# Swapping side chains on a minibinder for a DUF1488 protein

The target is a protein from Hyphomicrobiales bacteria that contains DUF1488, a domain of unknown function. The sequence used here may be just one domain of it.

Target sequence: MMAISFPNTSRSYDPLKRCVRFWGYDSTFEISFYLAEDALQKFSPQPQMDEAVSLSVFDGNRKRIERAAHAAYERQRRSFYMLSKADF

The binder, a 79-residue miniprotein, starts as: NKNPITLHMTIRKSGGKVHSFISVETEDDKKFEKVMELFKEWLKKEGASDFPPSDYSEKQIKIFKKVFKKLKKYVKKNQ

The site takes in two target strands, the turn between them (Ser27 and Thr28), and a nearby loop running from Gln76 to Ser79. The binder's second strand pairs with the target's backbone at Thr28 and Glu30, while its first helix lies against the target's Phe29, Arg77 and Arg78.

All structures and binding effects here are model predictions, and none is an experimental finding. Each trial makes a few swaps in the baseline, the best design so far, and they carry forward only if the result beats it.

Trial 1. If I had to sum up the predicted effect of glutamate 25 to aspartate and aspartate 50 to glutamate in a word, it'd be neutral. Binder Glu25, on the second strand, only grazes the target's Ser79, so shortening it gives up little. In a binder loop, Asp50 hydrogen-bonds to the target's Ser27 and the longer Glu50 does not, which suggests that bond is dispensable. The baseline stays.

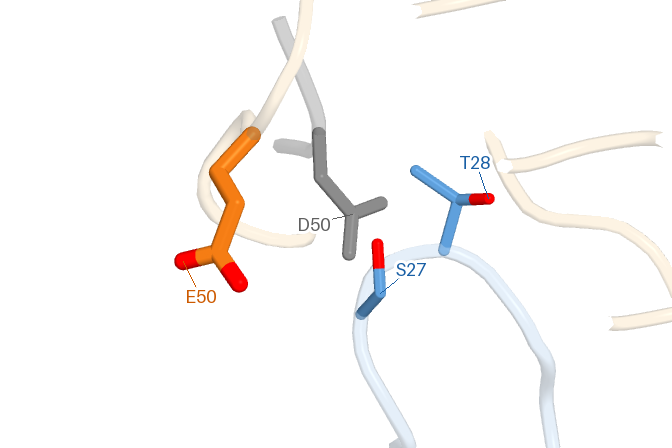
Aspartate 50 to glutamate near the target's Ser27 and Thr28, with the old side chain gray, the new one orange and target residues blue. In every panel, a dashed line is a polar contact in that particular model; a bond that most other predictions lack is treated as absent in the text.

Trial 2. With isoleucine 22 to asparagine and aspartate 29 to glutamate, the modelled complex seems far more loosely bound. In the baseline, Ile22 pairs with the target's backbone and rests on its Phe29, while Asp29, in the first helix, forms a salt bridge with its Arg78. The variant has no reliable placement. Asparagine is polar and a poor strand former, so I suspect it more, but the swaps can't be separated.

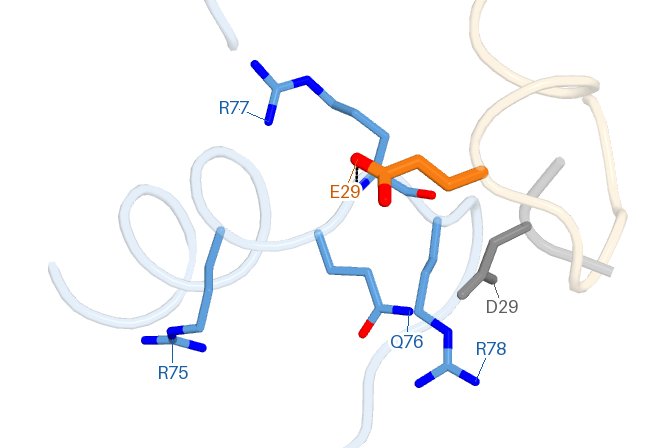
Aspartate 29 to glutamate beside the target's Gln76, Arg77 and Arg78.

Trial 3. Given serine 20 to tyrosine, phenylalanine 51 to histidine and proline 53 to arginine, the binder is predicted to bind about as before. Strand residue 20 and loop residue 51 lose backbone hydrogen bonds to the target's Thr28, and residue 53 leaves its Tyr25. A new salt bridge from binder Arg12 to the target's Glu30 may compensate, or these outer contacts may simply matter little.

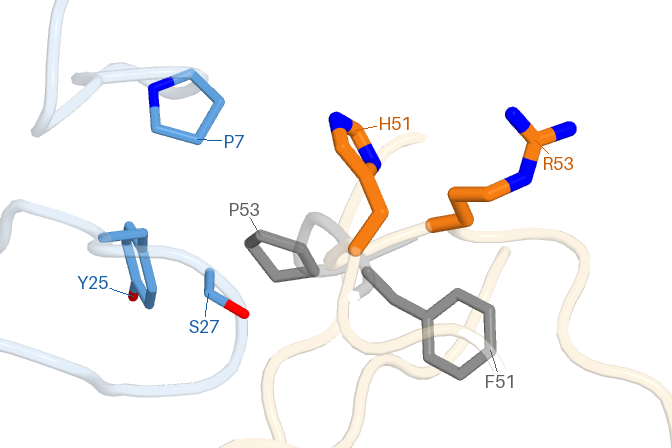
Phenylalanine 51 to histidine and proline 53 to arginine, with the target's Tyr25 and Ser27.

Trial 4. If serine 23 to aspartate and glutamate 33 to phenylalanine go ahead, the baseline is expected to remain the better binder by far. No dependable pose emerges. Binder Ser23 brushes the target's Glu30, so an aspartate there could set like charges against each other. On the helix, Glu33 lies against the target's Arg77, where a rigid ring may fit poorly.

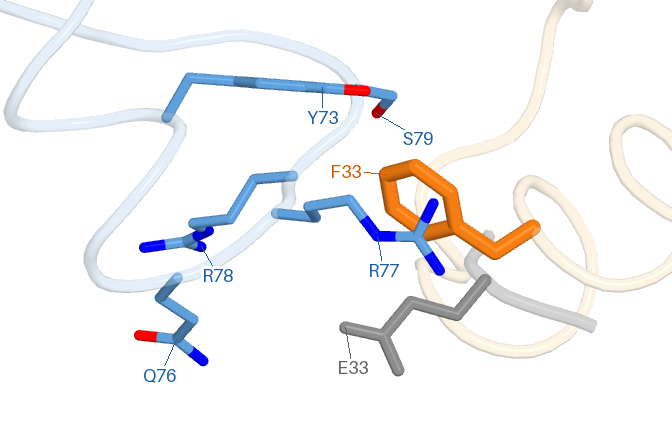
Glutamate 33 to phenylalanine near the target's Tyr73, Arg77 and Arg78.

Trial 5. In the model, phenylalanine 21 to threonine and serine 23 to proline render the binder less sticky toward the target. Thr21 keeps the old ring's contact with the target's Tyr25 but not with its Glu30, which Pro23 only skims. Proline lacks a backbone NH and tends to distort strands, which might explain why neighboring Val24 loses its backbone hydrogen bond to the target's Ser79.

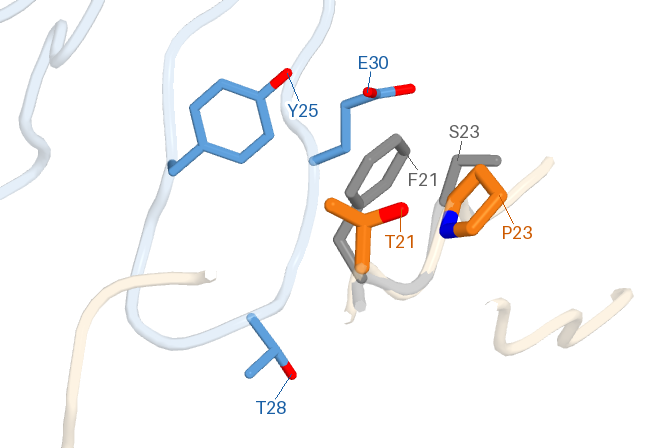
Phenylalanine 21 to threonine and serine 23 to proline, with the target's Tyr25, Thr28 and Glu30.

Trial 6. My short verdict on phenylalanine 21 to alanine and valine 35 to proline is that predicted binding is much worse. The model cannot place this variant with confidence. Alanine removes the ring that lies on the target's Tyr25 and Glu30. Val35 hardly meets the target's Phe29, but it sits within the binder's first helix, where proline could disrupt the fold.

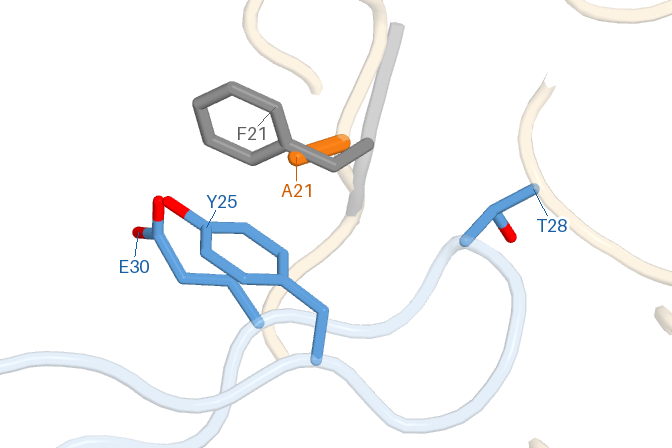
Phenylalanine 21 to alanine near the target's Tyr25, Thr28 and Glu30.

Trial 7. With valine 24 to serine, phenylalanine 39 to valine and lysine 40 to tryptophan, the computed complex looks far looser. All three original side chains, one from the strand and two from the helix, press on the target's Phe29, and Lys40 also forms a salt bridge with its Asp26. Shrinking two and enlarging the third probably spoils the hydrophobic cradle around that ring, though no trustworthy pose is available to check.

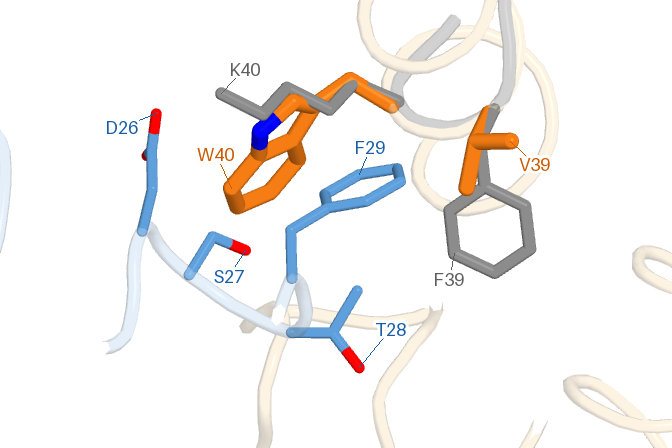
Lysine 40 to tryptophan and phenylalanine 39 to valine, laid onto the baseline's pose beside the target's Asp26, Thr28 and Phe29.

Trial 8. If the binder is given isoleucine 22 to alanine and phenylalanine 32 to leucine, the prediction is that it binds worse. Ala22 preserves the strand pairing and still touches the target's Phe29, though with less bulk. On the helix, Phe32 spans the target's Ile31, Arg77, Arg78 and Ser79, whereas Leu32 reaches only the arginines. Smaller side chains plausibly leave the middle of the interface underfilled.

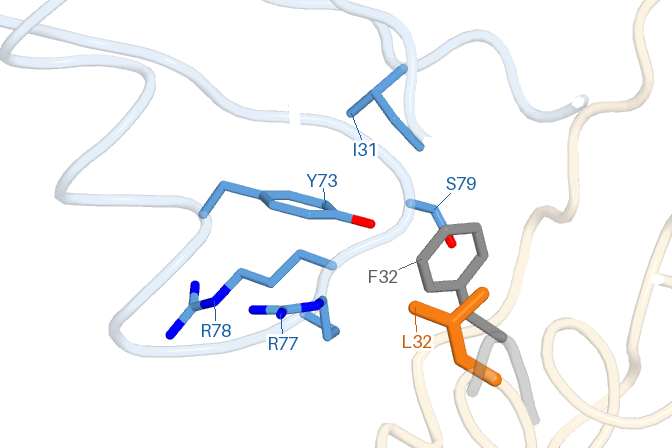
Phenylalanine 32 to leucine among the target's Ile31, Arg77, Arg78 and Ser79.

Trial 9. Should glutamate 27 to tyrosine and methionine 36 to tryptophan go ahead, the baseline is predicted to bind much better than the variant. Loop residue 27 stays on the target's Phe80. Helix residue 36 keeps its contact with the target's Phe29, adds its Arg77 and hydrogen-bonds to its Asp26. These gains don't explain the result, although tryptophan may be too bulky for the space.

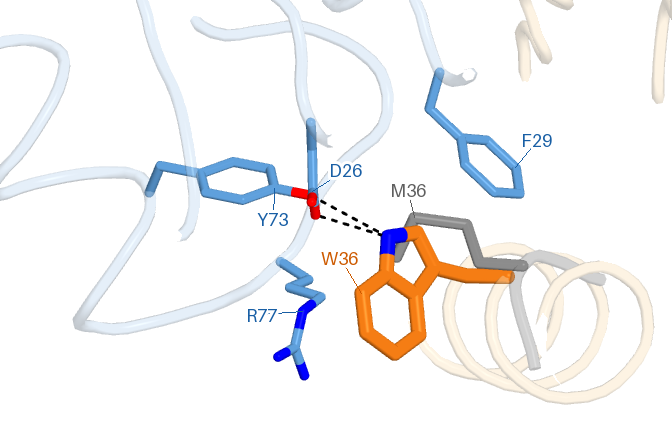
Methionine 36 to tryptophan among the target's Asp26, Phe29, Tyr73 and Arg77.

Trial 10. Serine 20 to leucine and phenylalanine 32 to tyrosine make the modelled binder far less sticky. Leu20 loses the backbone hydrogen bond to the target's Thr28, a loss tolerated in trial 3. Tyr32 stays against the target's loop but no longer meets its Ile31, and binder Asp29 packs less closely on that loop. Perhaps the added hydroxyl keeps the ring from settling in.

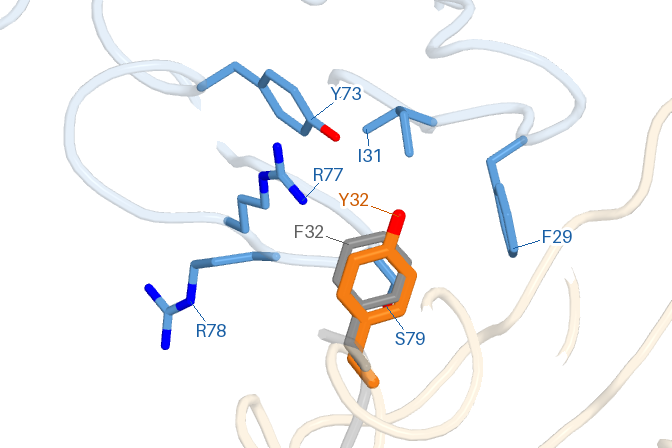
Phenylalanine 32 to tyrosine near the target's Phe29, Ile31 and Arg77 to Ser79.

Trial 11. Summed up briefly, aspartate 29 to methionine and phenylalanine 64 to methionine are much worse for predicted binding. Met29 still lies against the target's Gln76 and Arg78 but has no charge for the salt bridge. Met64, on the second helix, keeps contact with the target's Thr28. The missing charge pair is the visible suspect, though replacing Phe64 could also weaken the binder's own packing.

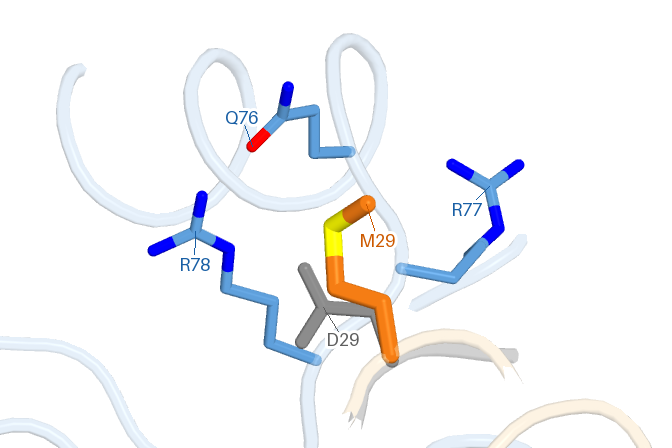
Aspartate 29 to methionine beside the target's Gln76, Arg77 and Arg78.

Trial 12. With phenylalanine 21 to threonine and phenylalanine 32 to tyrosine, the predicted complex seems much more loosely bound. Thr21 again touches only the target's Tyr25, and Tyr32 again misses its Ile31. Tyr32 has now accompanied a large drop with two different partners, which points toward it without isolating it.

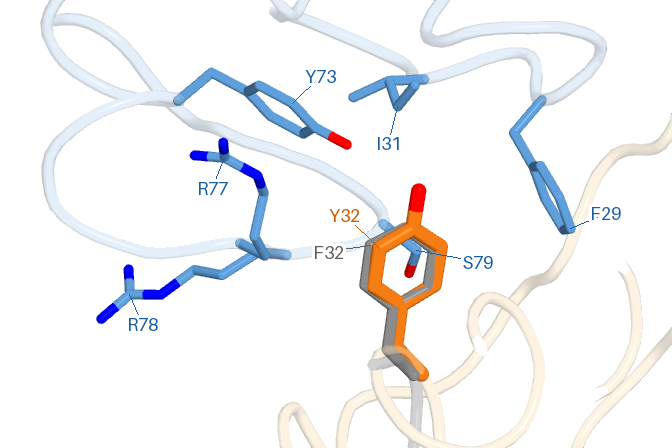
Phenylalanine 32 to tyrosine, with the target's Ile31, Tyr73, Arg77 and Arg78.

Trial 13. Given aspartate 29 to asparagine and aspartate 50 to asparagine, the binder is expected to bind worse. Both swaps keep the shape and remove the charge. Asn29 stays in place without the salt bridge to the target's Arg78, and Asn50 lets go of its Ser27. Since losing the Ser27 bond makes little difference in trial 1, the salt bridge is the likelier cost.

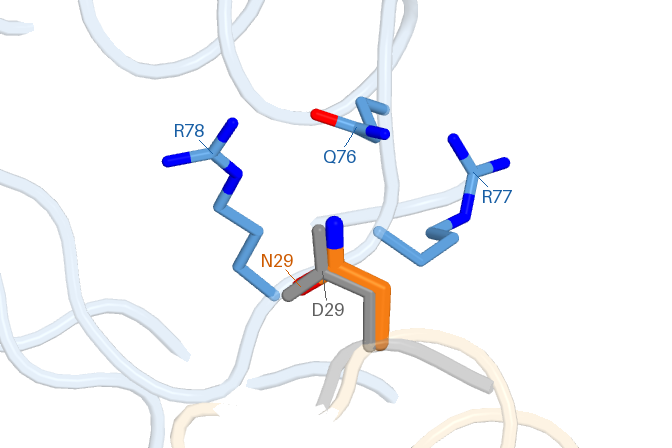
Aspartate 29 to asparagine next to the target's Gln76, Arg77 and Arg78.

Trial 14. If serine 23 to lysine and aspartate 50 to leucine go ahead, the baseline is predicted to be outperformed. Where Ser23 only brushes the target's Glu30, the long Lys23 hydrogen-bonds to the target's Ser32 and the backbone of its Ser79. Leu50 trades the hydrogen bond to the target's Ser27 for packing against it. Extra reach, nonpolar cover over the turn or both may help, and the pair enters the baseline.

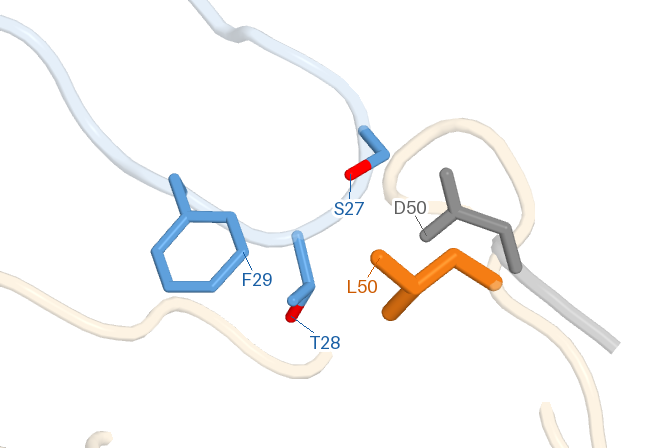
Aspartate 50 to leucine beside the target's Ser27, Thr28 and Phe29.

Trial 15. In the prediction, phenylalanine 21 to isoleucine and glutamate 33 to valine render the binder stickier. In this baseline Phe21 touches only the target's Tyr25, and Ile21 shifts to its Glu30. Val33 lies on the target's Arg77, as glutamate does. Isoleucine favors strands and is greasier than the threonine tried earlier, while valine may suit the nonpolar stem of the arginine. Both swaps carry forward.

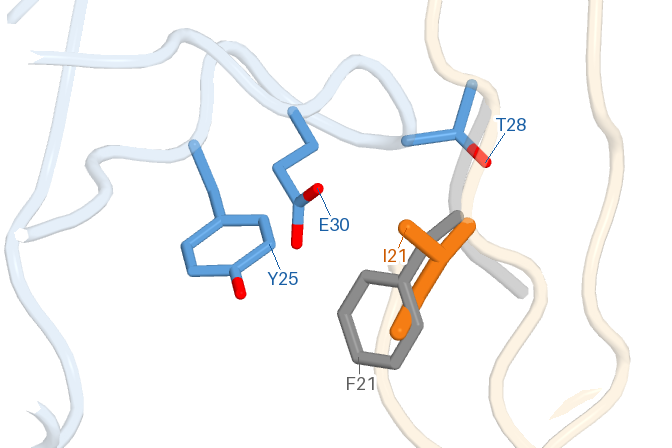
Phenylalanine 21 to isoleucine, with the target's Tyr25, Thr28 and Glu30.

Trial 16. If I had to sum up phenylalanine 32 to tyrosine and methionine 36 to leucine, I'd call them far worse for modelled binding. Leu36 keeps methionine's contact with the target's Phe29. Tyr32 now hydrogen-bonds to the target's Tyr73, yet once more loses its Ile31. Even with a partner for the hydroxyl, tyrosine seems a poor substitute, though leucine may share the blame.

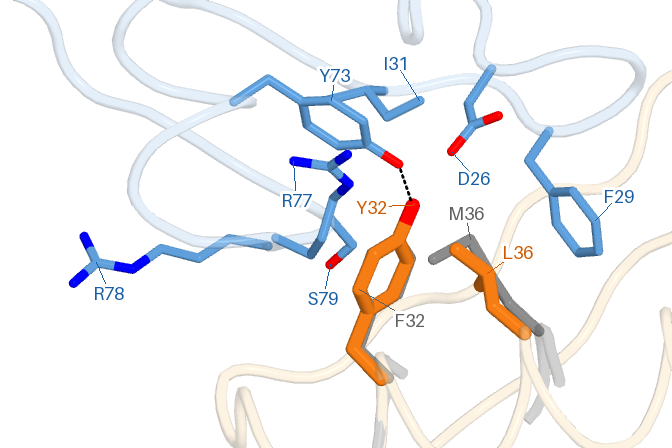
Phenylalanine 32 to tyrosine and methionine 36 to leucine, with the target's Phe29, Ile31, Tyr73 and Arg77.

Trial 17. With proline 4 to glutamate, serine 20 to isoleucine and methionine 36 to glutamine, the computed complex seems more tightly bound. Loop residue 4 has no lasting target contact either way, and Ile20 gives up hydrogen bonds to the target's Thr28. Gln36 stays on the target's Phe29 while hydrogen-bonding to its Asp26, Tyr73 and Arg77, and binder Glu37 gains a salt bridge to that arginine. A slim amide that both donates and accepts hydrogen bonds is the most plausible source of the gain, but all three swaps join the baseline together.

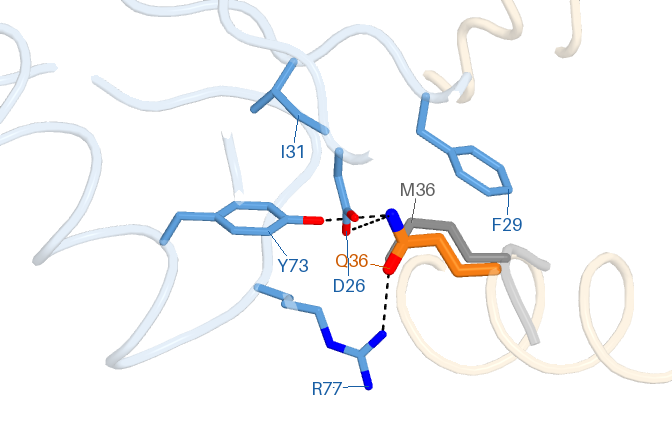
Methionine 36 to glutamine among the target's Asp26, Phe29, Tyr73 and Arg77.

Trial 18. If the binder is given lysine 23 to arginine and phenylalanine 51 to leucine, it is predicted to bind much the same. By now Lys23 forms a salt bridge with the target's Glu30, close to the like charge of its Arg21. Arg23 keeps that bridge, so either positive side chain appears to serve. Leu51 only skims the target's Ser27, where phenylalanine packs. The baseline stays.

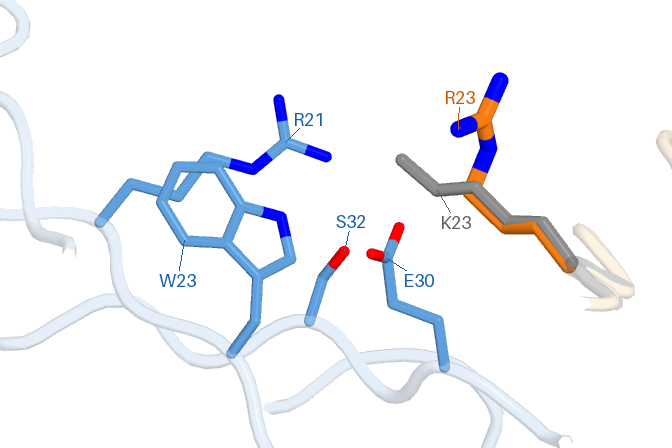
Lysine 23 to arginine near the target's Arg21, Trp23, Glu30 and Ser32.

Trial 19. If glutamate 27 to lysine and valine 33 to alanine go ahead, the baseline is expected to remain the better binder. Lys27 still rests on the target's Phe80, but adds positive charge near an arginine-rich loop. Ala33 no longer holds contact with the target's Arg77, and binder Gln36 and Glu37 lose their bonds to it too. Valine may help position that arginine for its polar partners.

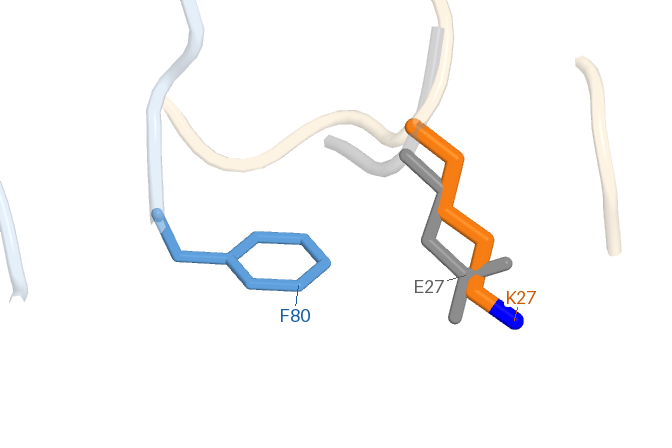
Glutamate 27 to lysine beside the target's Phe80.

The best design overall comes from trial 17 and also carries the swaps of trials 14 and 15. It is predicted to bind far better than the starting design, with a confidently modelled interface.

Final sequence: NKNEITLHMTIRKSGGKVHIIIKVETEDDKKFVKVQELFKEWLKKEGASLFPPSDYSEKQIKIFKKVFKKLKKYVKKNQ

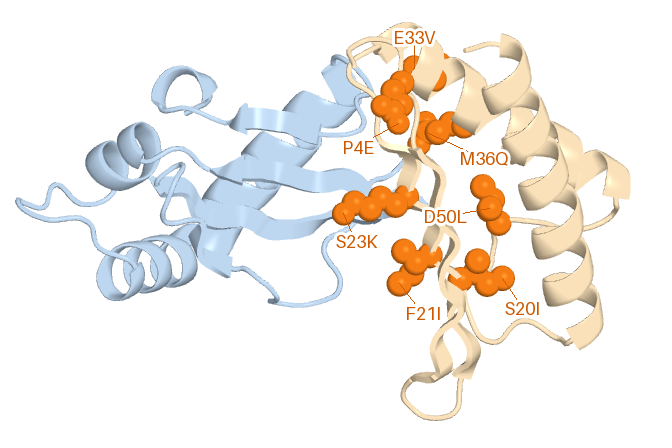
The whole final complex, with the target pale blue, the binder pale orange and side chains that differ from the start as orange spheres.

So what does this target want? Because swaps always come in groups, each preference is an inference. The predictions favor a binder strand that pairs with the target's Thr28 and Glu30, with nonpolar Ile22, Val24 and Phe39 gathered around the target's Phe29. Along that strand they favor isoleucine at 21 and lysine or arginine at 23, facing the target's Glu30.

On the binder's first helix, they favor aspartate at 29 for the target's Arg78, phenylalanine at 32 to reach its Ile31, and valine at 33 against its Arg77. Glutamine at 36 suits the polar cluster of the target's Asp26, Tyr73 and Arg77, with binder Glu37 alongside. Leucine at 50 covers the target's turn, while binder positions 20, 51 and 53 look more forgiving.

The predictions argue against tyrosine or leucine at 32, an uncharged residue at 29, aspartate at 23, tryptophan at 36, proline inside the strand or helix, and smaller side chains around the target's Phe29.